The target is a lysozyme inhibitor LprI family protein from Xanthomonas, possibly just one domain of it.

Target sequence: MPALSVLLQGRFEGMPGEGAYNGDYVACQKQARGAIEHAACVSQEETVQDRRLNKAYKQLLTSLKADGRAKLVDAQRAWLLSRTKDGNLEAVIYGDSQPENIESAEAAMLRLSARADQLEKYLALIN

Starting minibinder: SLIEGIPKLLKLLVEHKKNPKGNEKIIKLFRDLIKEAKKEKDQQFVNRTKFLIRHVLESDYKFSEKERKQLKEILAQ

Backbone model:
Amino acid sequence: MPALSVLLQGRFEGMPGEGAYNGDYVACQKQARGAIEHAACVSQEETVQDRRLNKAYKQLLTSLKADGRAKLVDAQRAWLLSRTKDGNLEAVIYGDSQPENIESAEAAMLRLSARADQLEKYLALIN
Amino acid sequence: SLIEGIPKLLKLLVEHKKNPKGNEKIIKLFRDLIKEAKKEKDQQFVNRTKFLIRHVLESDYKFSEKERKQLKEILAQ
């Protein structure tokens, strides 16, 4: 499916940091042959981005004072709720075809990547 | 967790193509992931997991008729 490849390329230009855009995921997808290998690339990167997110969140928790820490916890709870609701909306929007399932999974992974980027930026600003 | 479960499942499916083993483990993982995704009200993960079950049923993986019935039962959930 050429649409997935084009969308990834256009989205990744100019993005900073070590997010999903930094080569391993893109290389995985370029080598992938068929739906299972594409899904595997997404799932592996999703694991990486989840780890990035959780690490940055924990580091922010230890670096902030009590008031800032409370605001971070509140913001993260709101983000987690939004993530679940976006996923459920996407379950309606995307169809059941193989390319649509892969695109839905990628949307979920990119959401984690974007939040990890955001939290890492915050951490850099307060250190 | 759900995020860790899908890569594990995909690894088992890739290995099954090379060496058809672990059918009971694969079926159990499918079942467990569907249960957990429904518990978390994560319909997107339910859909991702059911897609893989359909792929297994429509491809040349070596599952017995009894095992294929178990997979179809999970799909119905």

Every structure and every change in binding here is computed, not measured.

Do I3N, F45Y and F51N together make the binder less effective?

Result: Yes, far less effective, by prediction. In the starting binder, Ile3 on helix 1 rests against target Glu46 and Asp50. On helix 3, Phe51 covers target Gln98 and Asn101, while Phe45 only grazes target Glu46. The variant cannot be placed reliably. Trading greasy side chains for small, polar asparagines may be the problem, but no swap is isolated.

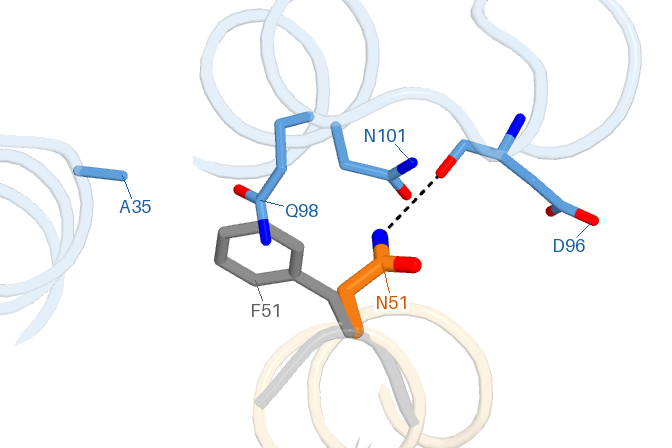
F51N near target Ala35, Asp96, Gln98 and Asn101, with the old side chain gray, the new one orange and target residues blue. These views use one predicted model apiece and draw its polar contacts as dashes; the text goes by what most predictions agree on, which may be fewer bonds.

What does H55D do to affinity for the target?

Result: It raises predicted affinity greatly, and this design becomes the incumbent. Aspartate touches target Ile36 from helix 3, just as histidine did, and binder Leu13 now reaches Ile36 too. The smaller side chain may let the helices settle around that residue, though the contacts hardly explain so large a gain.

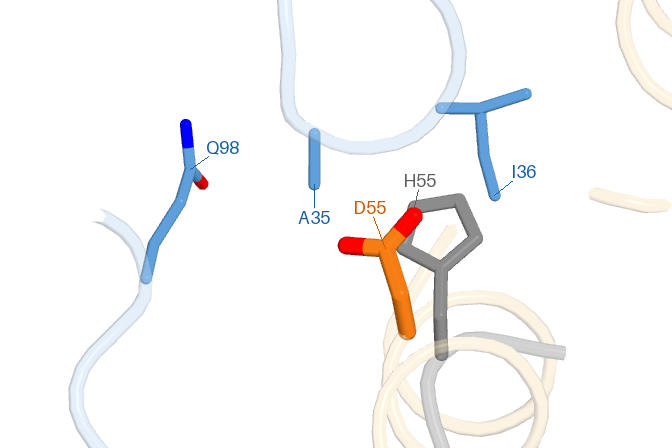
H55D beside target Ala35, Ile36 and Gln98.

If we introduce Q43M, F51M and D55N, should we expect improvement?

Result: No, expect a steep decline. On binder helix 3, Met43 keeps the backbone hydrogen bond to target Asn88 but loses target Ala91. Flexible Met51 still touches target Gln98 and Asn101, without reaching Ala35 as the ring did. Asn55 gains a hydrogen bond to target Gln98, which apparently cannot compensate.

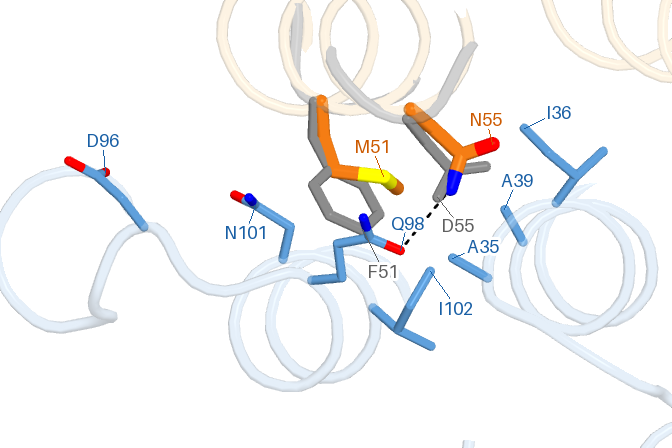
F51M and D55N among target Ala35, Ile36, Gln98 and Asn101.

Do I3N, Q44H and R54N make the binder bind better?

Result: No, predicted binding is much worse, and the model finds no dependable arrangement. Besides replacing binder Ile3, this step removes helix 3's Gln44, which hydrogen-bonds to target Glu90 and Ser104, and Arg54, which forms a salt bridge with target Asp96. Any of these losses could matter.

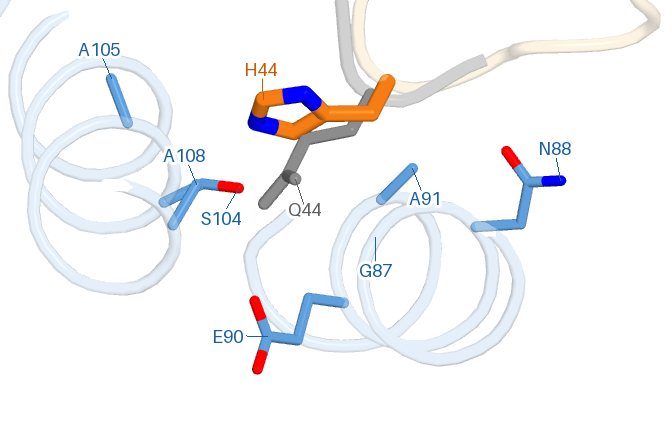
Q44H near target Gly87, Glu90 and Ser104.

Does Q43L make the binder less effective?

Result: Yes, the prediction is far poorer. Like glutamine, leucine touches target Ala91 and bonds to target Asn88 through the backbone. Elsewhere, binder Phe51 exchanges target Ala35 for Asp96, and binder Asp55 gains a hydrogen bond to target Gln98. These modest changes don't explain the drop.

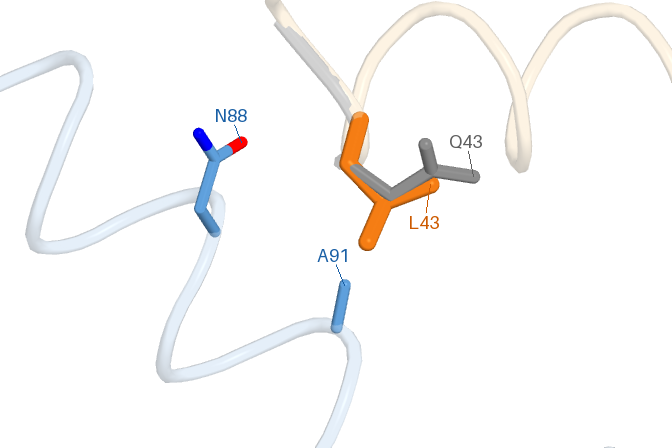
Q43L beside target Asn88 and Ala91.

What happens to affinity with K41F?

Result: Predicted affinity falls sharply. This binder loop position bonds to target Asn88 through its backbone, so phenylalanine keeps that link, but its ring finds no partner. Binder Leu10 and Leu13 lose target Ile36, and binder Gln43 loses target Ala91. The swap may disturb how the binder sits, despite new contacts from its Arg48 and Phe51.

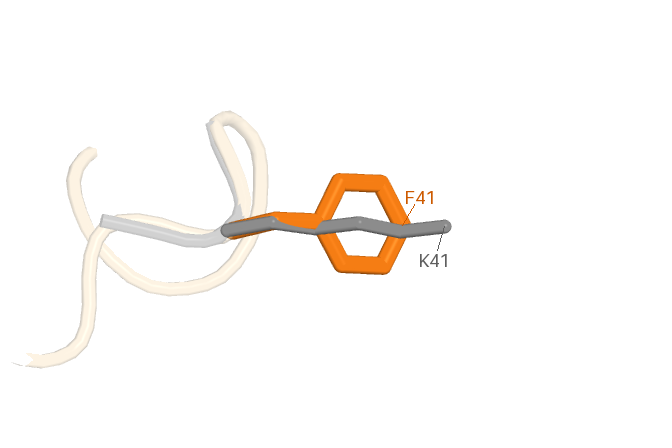
K41F, with no target residue close enough to draw.

Should we expect L13H, V14N and L52V to improve the binder?

Result: No, expect a large decline. His13 on helix 1 touches target Ile36 and Glu37, Asn14 gives up valine's faint contacts, and Val52 on helix 3 touches target Ala35 as well as Ile36. The binder shifts, pulling its Ile3 off target Glu46 and Asp50 and its Leu10 off Ile36. Polar side chains may suit this greasy patch poorly, though the swaps can't be separated.

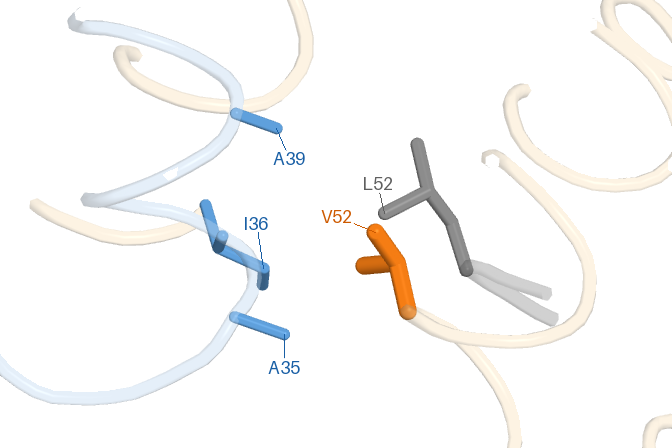
L52V beside target Ala35, Ile36 and Ala39.

Does G22N help the binder bind?

Result: No, it is predicted to bind much worse. Neither residue makes lasting contact with the target from this binder loop, so the interface offers no explanation. Glycine allows unusual backbone angles, and the loop may depend on that freedom.

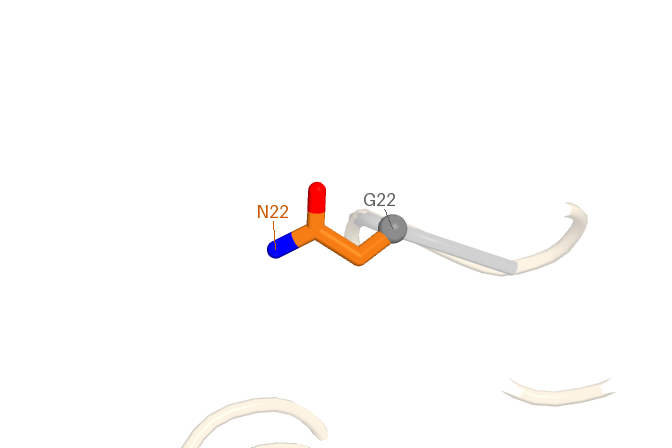
G22N, with no target residue near enough to show.

Is the binder less effective with L13F?

Result: Yes, far less so in the model. Phenylalanine meets target Ile36 as leucine did. Binder Leu10 loses target Ala39, while binder Ile3, Ile6 and Leu52 gain contacts. The bulkier ring may nudge helix 1 into a poorer fit, but the contacts leave the cause unclear.

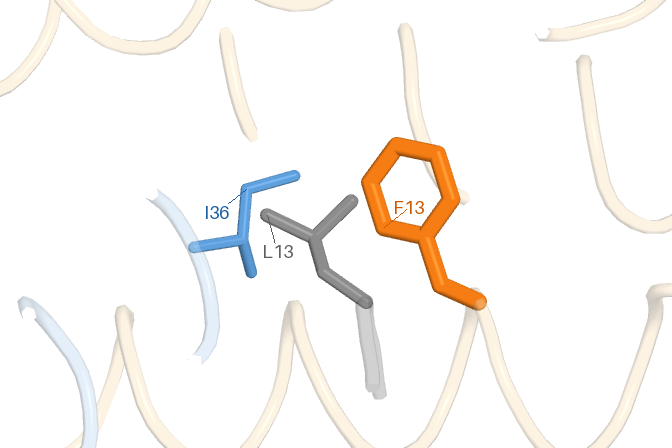
L13F beside target Ile36.

What do L10M, D42A and Q43M do to affinity?

Result: They lower predicted affinity greatly, leaving the binder's placement uncertain. Binder Leu10 had covered target Ile36, Ala39 and Ala40, a nonpolar patch well suited to leucine. In the binder's loop, Asp42 only brushed target Asn88, while neighboring Gln43 touched target Ala91. Blame can't be assigned to one swap.

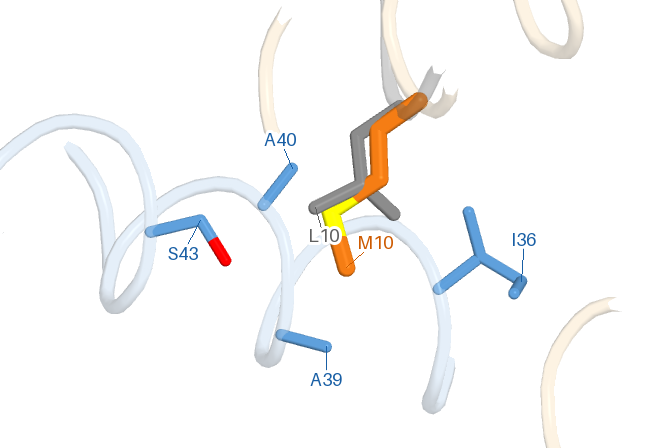
L10M near target Ile36, Ala39, Ala40 and Ser43.

If we introduce R48Y, should the binder improve?

Result: No, expect a major decline. Arginine on helix 3 formed a salt bridge with target Glu46 and leaned on target Ala105. Tyrosine keeps Ala105 and adds target Asn101, but has no positive charge to offer Glu46, which binder Ile3 also leaves. Losing that charge pair is the likely cost.

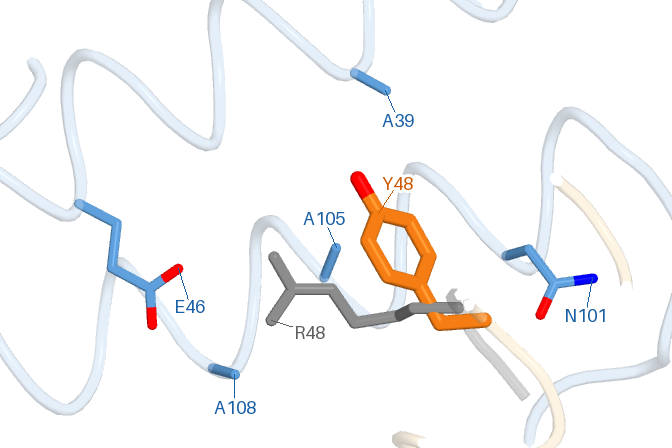
R48Y among target Glu46, Asn101 and Ala105.

Do L10K, Q43V and L52Y give better binding?

Result: No, predicted binding is far worse, with no trustworthy model of the complex. Binder Leu10 and Leu52 both lay against target Ile36. A charge and a bulky ring could each disrupt that patch, while binder Val43 brings a branched side chain that helices tend to disfavor.

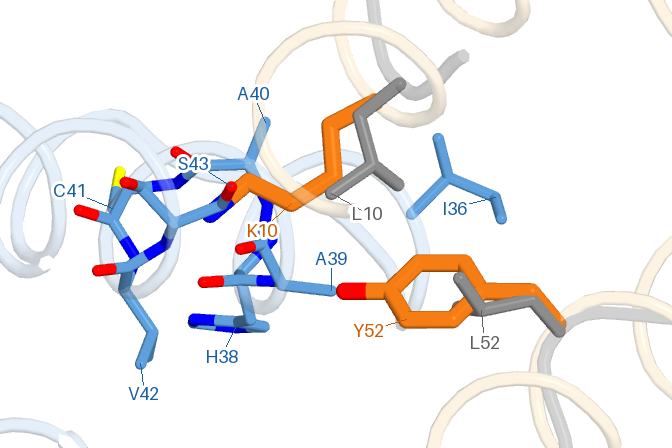
L10K and L52Y laid onto the earlier design's pose, near target Ile36, Ala39 and Ala40.

Does Q44T leave the binder less effective?

Result: Yes, far less effective by prediction, and this lone swap leaves the docking unresolved. Binder Gln44 lay against target Gly87 and hydrogen-bonded to target Glu90 and Ser104, including the latter's backbone. Threonine is polar too, but probably lacks the reach and the amide group to sustain that network.

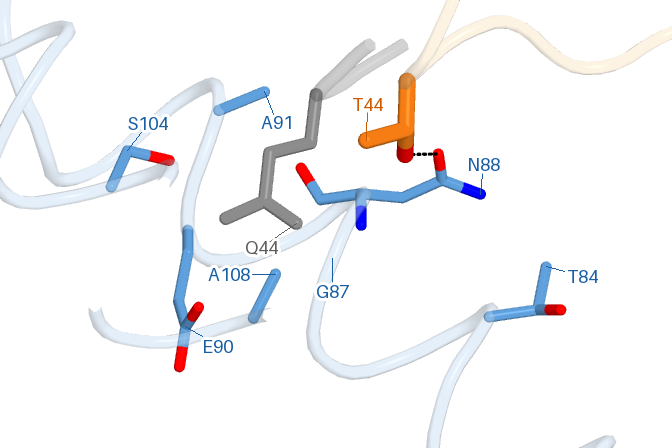
Q44T near target Gly87, Glu90 and Ser104.

How do L13S, Q43F and R54Y affect affinity?

Result: Predicted affinity drops steeply. Binder Ser13 scarcely reaches target Ile36, and binder Phe43 lies against target Asn88 instead of Ala91, keeping the backbone bond. Binder Tyr54 touches target Asp96 and Ser97 but gives up the salt bridge. The new ring contacts apparently don't repay these losses.

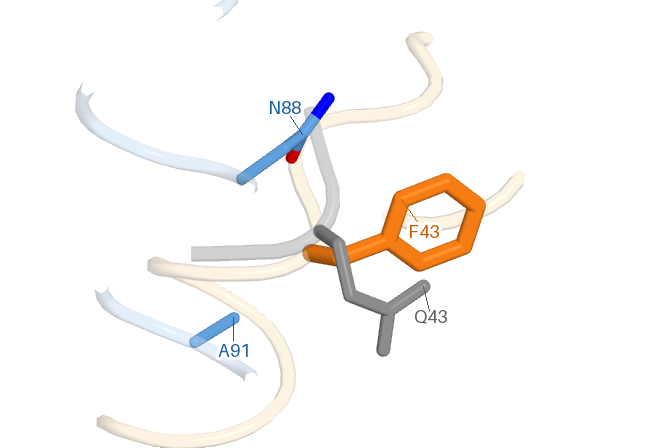
Q43F beside target Asn88 and Ala91.

With L10V, Q44T and R54I, should we expect improvement?

Result: No, expect a large decline, with no convincing placement on the target. Q44T already had that effect alone. We therefore learn little about shortening binder Leu10 over the nonpolar patch, or removing binder Arg54's salt bridge to target Asp96.

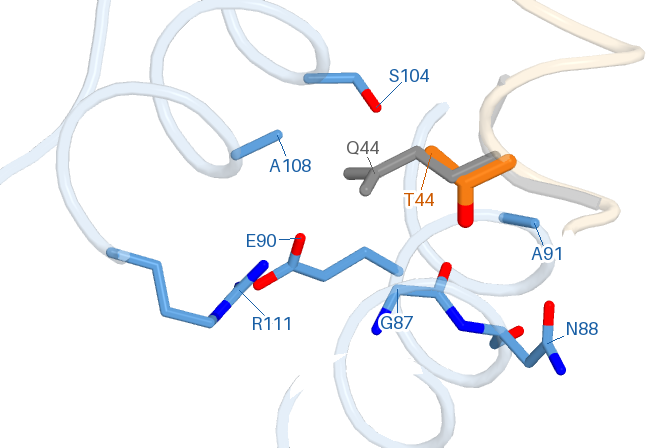
Q44T laid onto the earlier design's pose, near target Gly87, Glu90 and Ser104.

Do I6M, P7A and Q43L make the binder bind better?

Result: Yes, predicted binding goes up, and all three swaps join the incumbent. On helix 1, Met6 only skims target Ser43, as isoleucine did. Proline also touched Ser43, but Ala7 makes a backbone hydrogen bond to it, and alanine generally suits helices better. Binder Leu43 keeps its backbone bond and nestles against target Asn88 and Ala91. Binder Ile3 gains target Thr47 and binder Asp55 bonds to target Gln98, while binder Leu10 loses target Ile36. Since Q43L alone fared badly, the gain seems to require one or both helix 1 swaps.

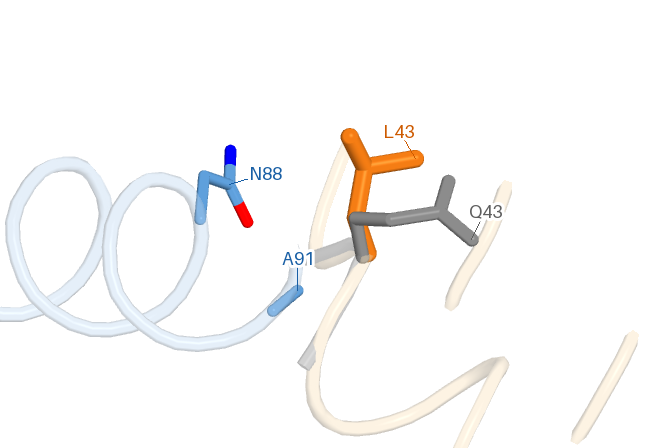
Q43L next to target Asn88 and Ala91.

The best design carries I6M, P7A, Q43L and H55D, and is predicted to bind far better than the start, with a confidently modelled interface.

Final sequence: SLIEGMAKLLKLLVEHKKNPKGNEKIIKLFRDLIKEAKKEKDLQFVNRTKFLIRDVLESDYKFSEKERKQLKEILAQ

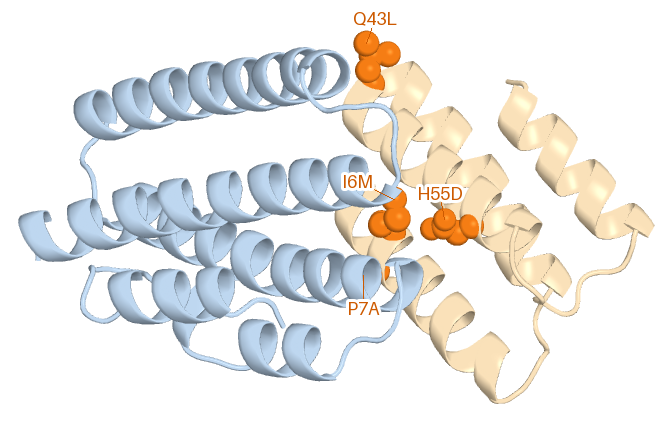
The whole final complex, target pale blue and binder pale orange, with side chains that differ from the start as orange spheres.

For this target, the predictions favor nonpolar side chains on binder helix 1: Ile3 against target Glu46, Thr47 and Asp50, Leu10 over target Ala39 and Ala40, and Leu13 at target Ile36. On helix 3, they favor Gln44 for hydrogen bonds to target Glu90 and Ser104, positively charged Arg48 for target Glu46, and Asp55 over histidine beside target Ile36 and Gln98. Binder Phe51's ring near target Asn101 and binder Arg54's bridge to target Asp96 look worth keeping, though neither was changed alone.

Binder positions 41 and 43 hold target Asn88 through the backbone, yet their side chains still matter: Leu43 is favored only alongside Met6 and Ala7. The predictions argue against shortening binder Gln44, placing aromatic rings at binder positions 13, 41 or 48, and swapping the binder's Gly22 for asparagine, even though it sits away from the interface.